Q: The target is the TRASH transcription regulator C-terminal archaeal domain-containing protein from Planctomycetota.

Target sequence: MPPQAVAQQQTMTHQPAVASSGGVINHKLCPVMGEPLGSMGDPVPVTVGGETLFVCCRGCVKKVKADPAKYFAIARNE

Starting nanobody, numbered sequentially: QVQLQESGGGLVQAGGSLRLSCAASGITLSINNTAWYRQTPGKQRERIAIITTGGRTYYVDSVKGRFTISRDDAKNTMYLQMNSLIPEDTAVYYCNLMMLTYDDVDEFWGRGTQVTVSS

This is the structural model for those sequences.
Amino acid sequence: MPPQAVAQQQTMTHQPAVASSGGVINHKLCPVMGEPLGSMGDPVPVTVGGETLFVCCRGCVKKVKADPAKYFAIARNE
Amino acid sequence: QVQLQESGGGLVQAGGSLRLSCAASGITLSINNTAWYRQTPGKQRERIAIITTGGRTYYVDSVKGRFTISRDDAKNTMYLQMNSLIPEDTAVYYCNLMMLTYDDVDEFWGRGTQVTVSS
């Protein structure tokens, strides 16, 4: 079912952007280790500032929380 | 004592090629996940390629098809082959190693090597 795109967030010239799914970033690799998600057990979600990414193991959670800008950028630019 | 040392940077014309090397001592590359990052002034350091312990490789879109990460386990050295270079590839390139410990990830970094692509 498509989202209701009529409620666009237009603060600029126009709105070509596609709506995200509630701040969850779509990525296949752990931004910390580069391992495929699921290869080291169930992916672990990490939420910072209303955005969520996944890591391959619990050991990566601290890294994301210590430098969210770095790892969220890696996840977005996968 | 862990040391990562990059080499192979320099000035190259657009369309050219360079091969970067990252020699490791005090730590074994093949049993850790390793990566190349680059940084331009005023921007955040960007991870552009990664090779896992299993030998799988992943790239960001801006370098995919032009750059190749590889590892020579006998020499304990990681490489970045950079082809079809463009001025936007101008950056300091860093070697990175990620060692998974019990409850954290320890990162090790080289000092960086400058790559300058002239138009």

A: All structures and outcomes here come from computation, not from experiment.

Q: In the binder's CDR3, V105 packs against the target's V32, M33, C60 and K63, while E107 forms salt bridges with target K63 and K70 and a hydrogen bond with Y71. Say whether V105F/E107G raises predicted binding.

A: It doesn't; it lowers it sharply, and no reliable bound arrangement emerges. Phenylalanine may crowd the site, and glycine cannot pair with the lysines, but their effects can't be separated here. The starting design remains the parent sequence.

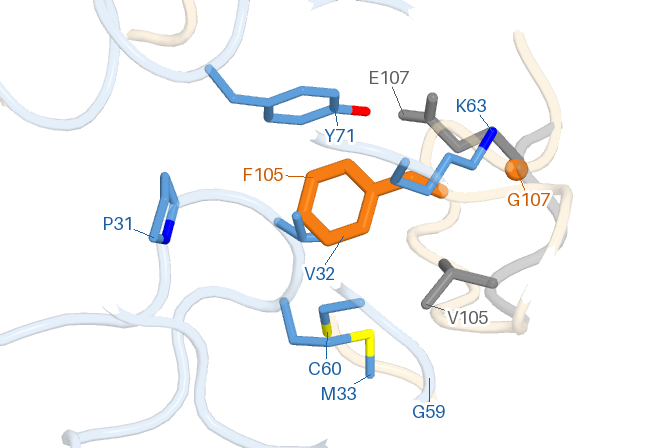
V105F/E107G laid onto the parent's pose near target V32, M33, K63 and Y71, with old side chains gray, new ones orange and target residues blue. In every panel, a dashed line is a polar contact in that particular model; the discussion ignores those that don't recur across predictions.

Q: The binder's T52, in CDR2, rests against target E35, and its M98, in CDR3, against target M33. Does T52L/M98K improve predicted recognition?

A: No, it worsens, and the pair is dropped. L52 still touches E35, and K98 packs against V32 and M33 and hydrogen-bonds to the V32 backbone. However, binder R47 loses its own bond to that backbone, and Y37 loses contact with target K70. A charge beside this nonpolar patch may be costly, though either edit could be responsible.

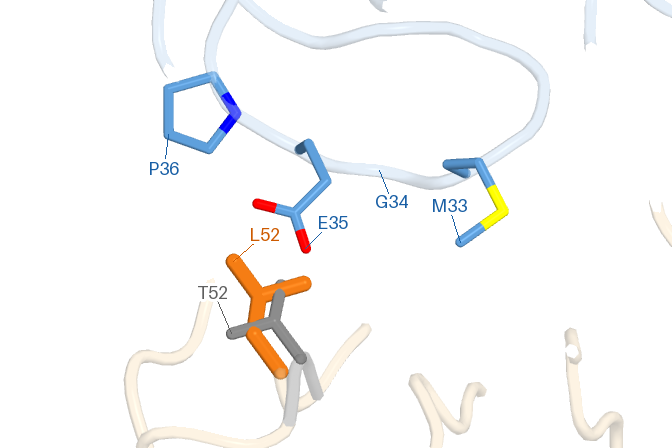
T52L beside target M33, G34, E35 and P36.

Q: Take V105M alone, replacing the valine that sits among target V32, M33, C60 and K63. Is the predicted effect on affinity positive, negative or null?

A: Strongly negative, with no dependable pose, so valine stays. Methionine is also nonpolar, which suggests that this spot needs a compact shape as well.

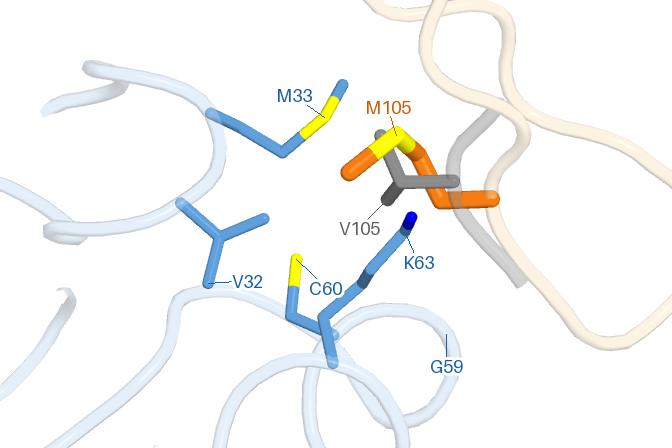
V105M among target V32, M33, C60 and K63.

Q: Binder M98 touches target M33, while its neighbour M99 has no lasting target contact. What's the verdict on M98I/M99R?

A: Favourable: predicted binding improves, and this becomes the parent sequence. I98 keeps the M33 contact, and R99 makes no steady one. The framework gains contacts, Y37 with target I74 and V60 with target N77, while binder N33, R47 and I50 each lose one along the target's V32–G34 stretch. The binder may settle a little differently, but neither edit can be credited alone.

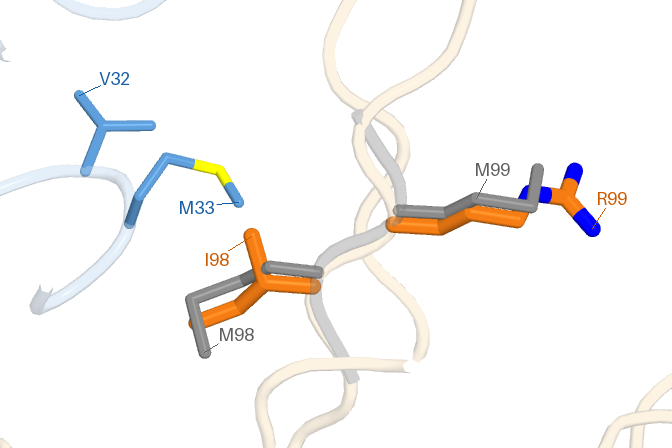
M98I/M99R near target V32 and M33.

Q: In CDR2, T52 touches target E35 and R56 forms a salt bridge with it. Does T52L/R56T make this a weaker binder in the model?

A: Not weaker, just about equivalent, so the parent sequence stands. L52 covers both G34 and E35, but T56 gives up the salt bridge. Elsewhere, binder D103 pairs with target R58, while V105 loses contact with target V32. Gains and losses may cancel.

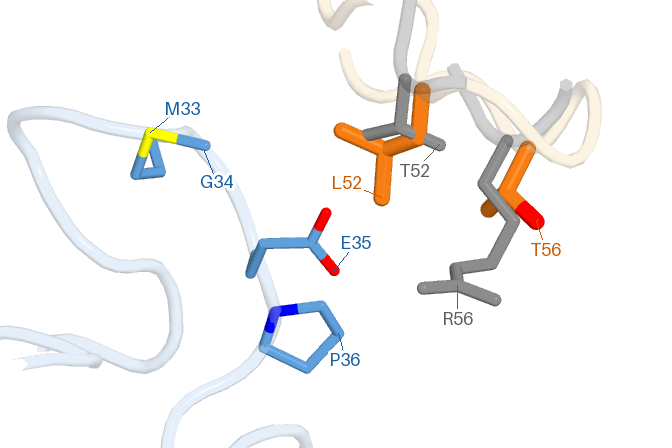
T52L/R56T beside target G34, E35 and P36.

Q: T57, also in CDR2, has no steady contact with the target. State how T57A alters the modelled interaction.

A: It is enhanced, and T57A joins the parent sequence. Alanine has no steady contact either, so the contacts don't explain the gain.

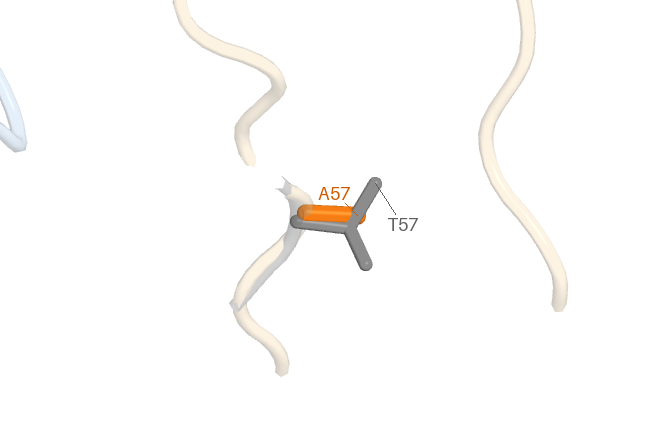
T57A, with no target residue close enough to draw.

Q: Binder E107 pairs with target K63 and K70 and hydrogen-bonds to Y71. Say whether E107N raises predicted binding.

A: It doesn't; it lowers it greatly, and the model finds no convincing pose. Asparagine is shorter and neutral, so it probably cannot hold both lysines. Glutamate is kept.

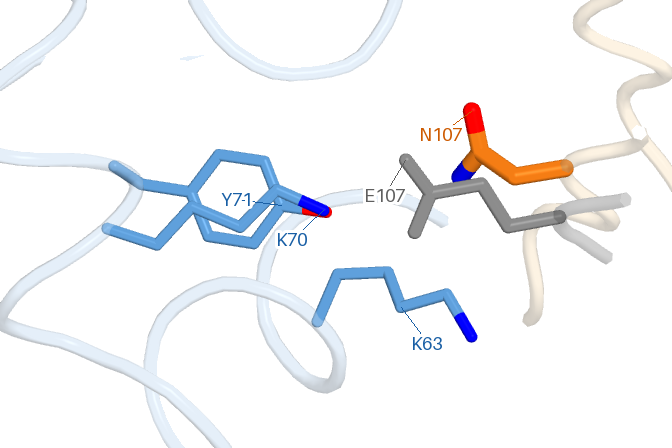
E107N near target K63, K70 and Y71.

Q: In CDR3, L100 packs against target M33, and D103 only grazes target G59 and K62. Does L100Q/D103I improve predicted recognition?

A: No, it becomes much worse, and both edits are discarded. Q100 still meets M33 and I103 brushes G59, but binder V105 loses target V32. The loop may have shifted, although such small contact changes hardly account for the drop.

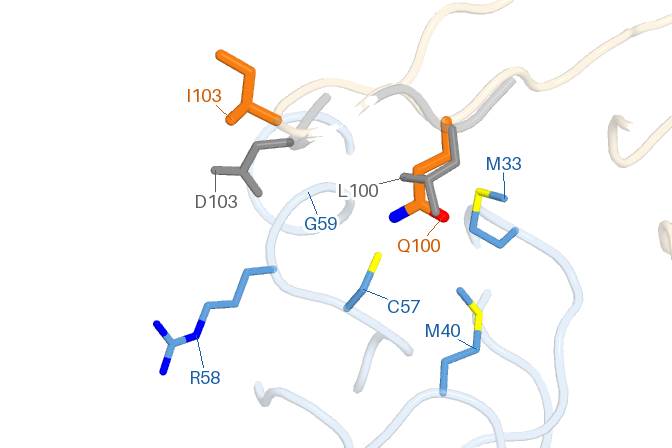
L100Q/D103I near target M33, M40, C57 and G59.

Q: The binder's Y58, in CDR2, lies against target L29, and I98 against target M33. Is the predicted effect of Y58W/I98V positive, negative or null?

A: Negative, by a wide margin, so the parent sequence is unchanged. W58 touches L29 and P36, and V98 still reaches M33. Yet binder Y37, Q44 and T52 lose their contacts with target K70, A69 and E35, respectively. The larger ring or the smaller residue at 98 might tilt the binder.

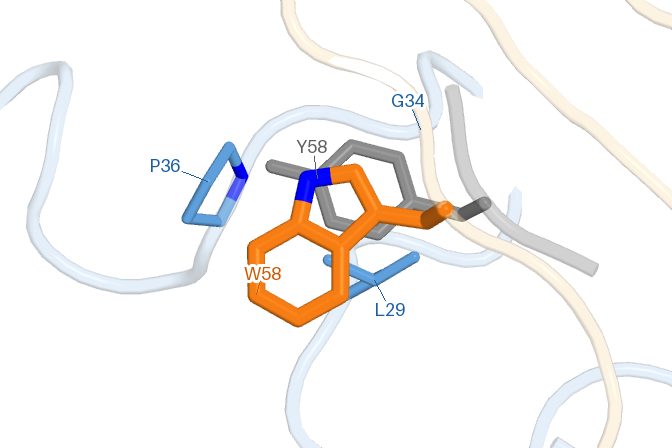
Y58W beside target L29, G34 and P36.

Q: Binder V105 now sits among target V32, M33, G59, C60 and K63. What's the verdict on V105D?

A: Very unfavourable, with much weaker predicted binding and no trustworthy pose. Despite the nearby K63, aspartate would probably bury a charge against nonpolar surface. Valine stays.

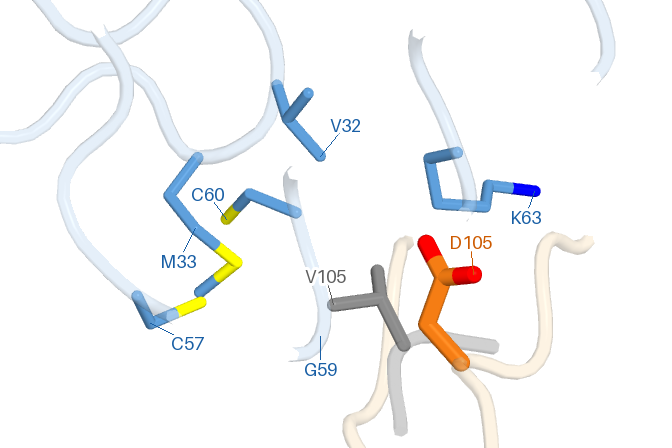
V105D laid onto the parent's pose among target V32, M33, C60 and K63.

Q: Binder T52 touches target E35, and L100 touches target M33. Does T52L/L100K make this a weaker binder in the model?

A: Not weaker; stronger, in fact, and both edits enter the parent sequence. L52 spans G34 and E35, while K100 lies along M33 and C57. Lysine's long hydrocarbon stem can pack while its charged tip stays in water. Both residues broaden their contacts, which may explain the gain, but neither is tested alone.

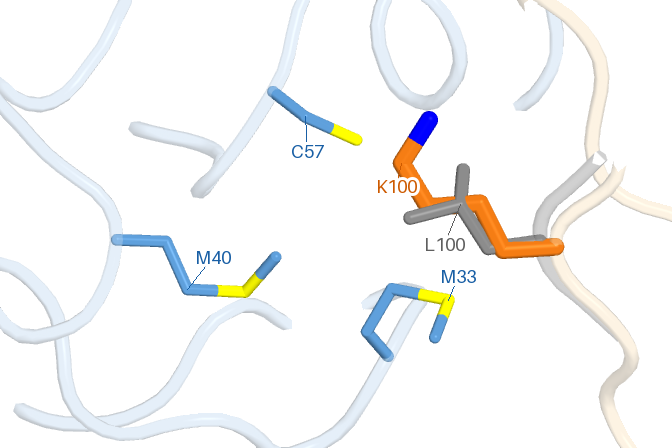
L100K beside target M33, M40 and C57.

Q: D104, in CDR3, forms a salt bridge with target K62. State how D104H alters the modelled interaction.

A: It leaves it essentially unaltered, and the edit isn't adopted. Histidine loses the bridge and just skims G59, suggesting that this charge pair contributes little.

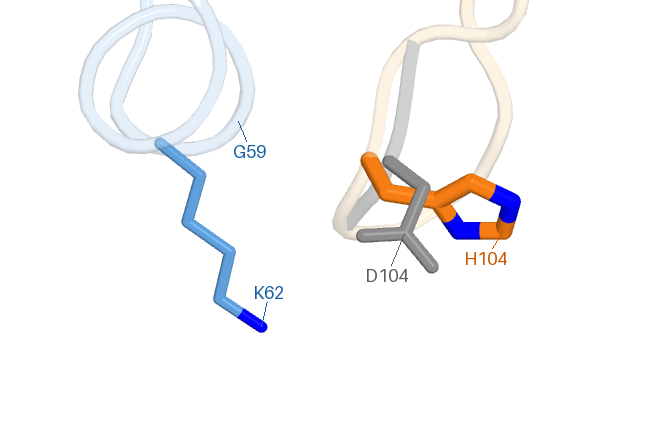
D104H near target G59 and K62.

Q: T101, in the same loop, makes no lasting target contact. Say whether T101E raises predicted binding.

A: It doesn't; predicted binding is roughly flat, and threonine stays. Glutamate finds no steady partner on the target either.

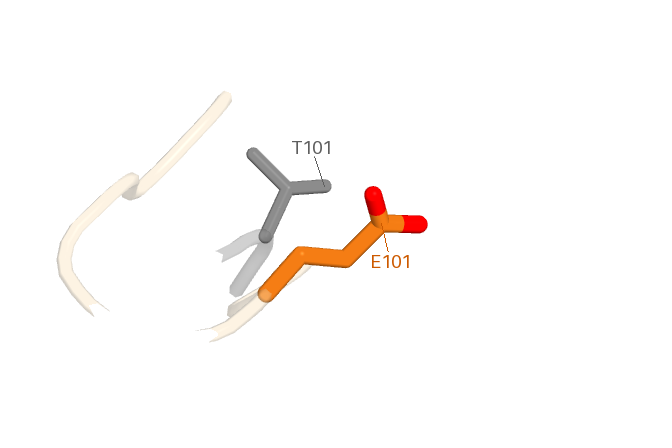
T101E, with no target residue within drawing range.

Q: The binder's own L29 and T34, in CDR1, have no steady target contacts. Does L29I/T34M improve predicted recognition?

A: Yes, it improves, and this is the new parent sequence. Neither new residue engages the target, so contacts offer no explanation. One or both might support the loop carrying binder N33, but that is conjecture.

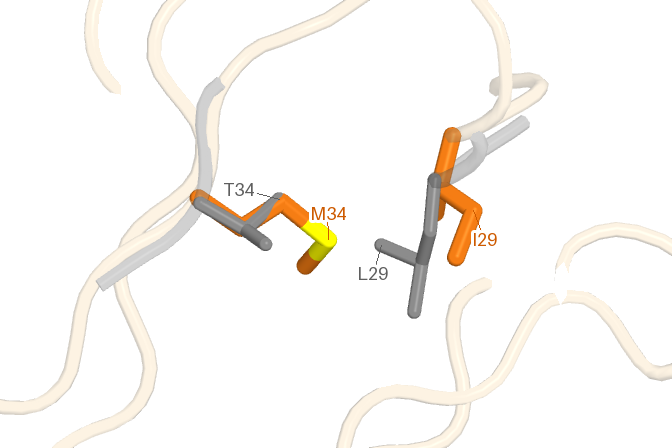
The binder's L29I/T34M, with no target residue near enough to show.

Q: Binder N33 hydrogen-bonds to target E35 and to the backbone of target M33. Is the predicted effect of N33D positive, negative or null?

A: Heavily negative, with no credible pose, so asparagine is retained. Aspartate is nearly the same shape, but it lacks the amide's hydrogen-bond donor and would likely repel E35.

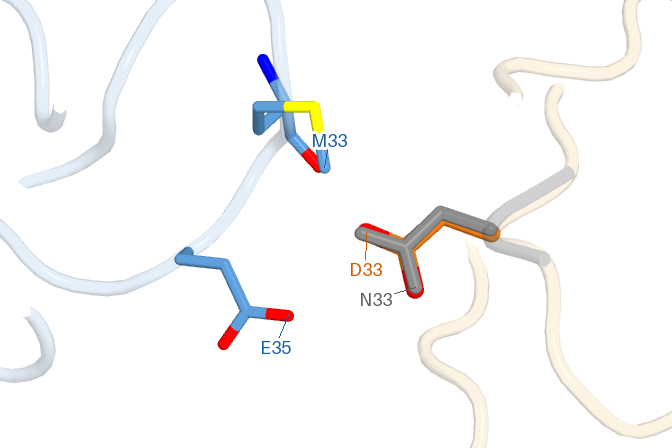
N33D beside target M33 and E35.

Q: Binder N33 makes those two hydrogen bonds, and L52 covers target G34 and E35. What's the verdict on N33L/L52M?

A: Unfavourable: predicted binding falls steeply, no pose is reliable, and the pair is dropped. Leucine's side chain cannot hydrogen-bond, which fits the N33D result, though L52M may also contribute.

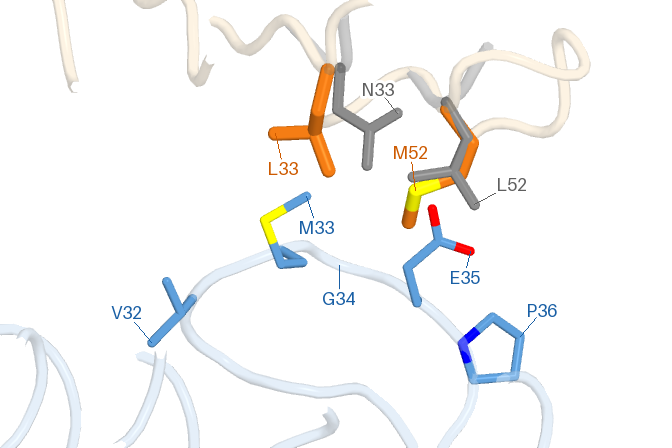
N33L/L52M laid onto the parent's pose along target V32 to P36.

Q: Binder V105 packs against target V32, M33, G59 and K63, and E107 engages target K63, K70 and Y71. Does V105I/E107P make this a weaker binder in the model?

A: Yes, far weaker, without a well-defined pose, and the parent sequence holds. Proline removes the charge and constrains the backbone. Since E107N alone has a similar effect, this variant can't tell us whether isoleucine would fit at 105.

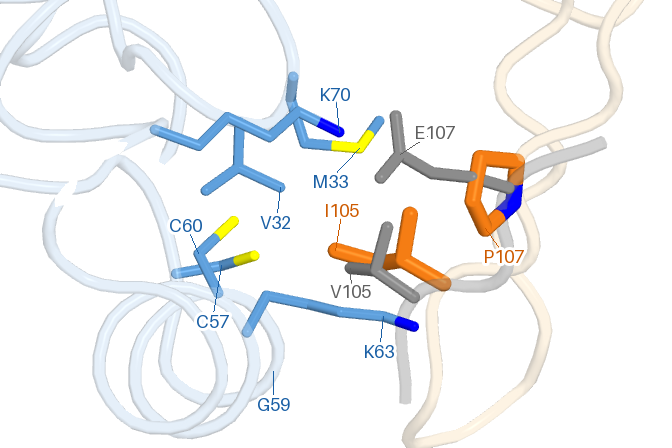
V105I/E107P near target V32, M33, K63 and K70.

Q: Binder D103 makes a backbone hydrogen bond with target K62. State how D103N alters the modelled interaction.

A: It stays about the same, and the edit isn't carried forward. N103 keeps that bond, which presumably doesn't need a charged side chain.

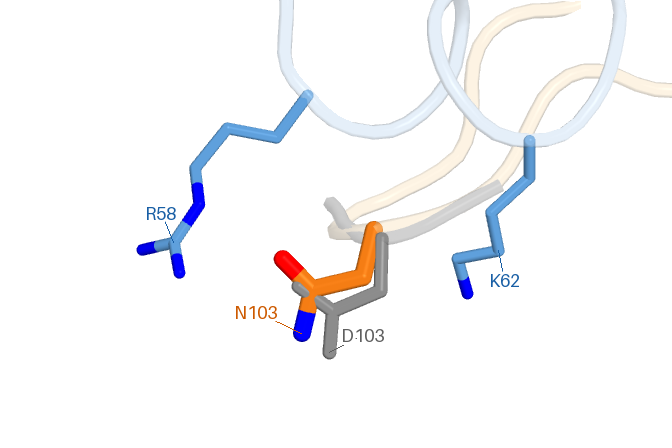
D103N near target R58 and K62.

Q: Which design is best overall?

A: The one carrying L29I/T34M/T52L/T57A/M98I/M99R/L100K, which is predicted to bind far better than the starting design and has a confidently modelled interface.

Its sequence: QVQLQESGGGLVQAGGSLRLSCAASGITISINNMAWYRQTPGKQRERIAIILTGGRAYYVDSVKGRFTISRDDAKNTMYLQMNSLIPEDTAVYYCNLIRKTYDDVDEFWGRGTQVTVSS

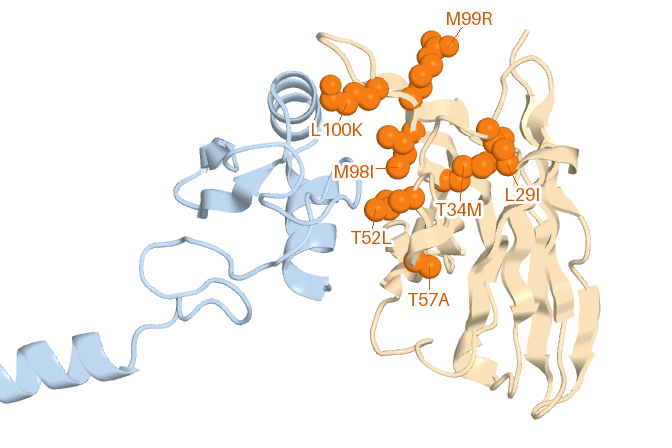
The whole final complex, with the target pale blue, the binder pale orange and side chains that differ from the start as orange spheres.

Q: What does this target want from a binder?

A: The predictions favour keeping three binder residues above all. N33 offers a neutral amide to target E35 and the M33 backbone. V105 fits a compact, nonpolar side chain between the target's V32–M33 loop and the helix bearing K63. E107 supplies a long acidic side chain to target K63, K70 and Y71. Every variant altering any of them loses its reliable pose.

Around these, the best design packs binder I98 and K100 against target M33, L52 against G34 and E35, and Y58 against L29, while framework Y37, Q44 and R47 reach the target's A69–I74 helix and P31. These side chains mostly supply packing surface or hydrogen bonds, and the edits among them are only tested in pairs. The charges at binder 103 and 104 each appear dispensable, and edits without target contacts, such as T57A, can still help.

The predictions argue against an acid or a nonpolar residue at binder 33, a longer or charged side chain at 105, and losing the glutamate at 107. Less certainly, they disfavour lysine at 98 and the pairs Y58W/I98V and L100Q/D103I.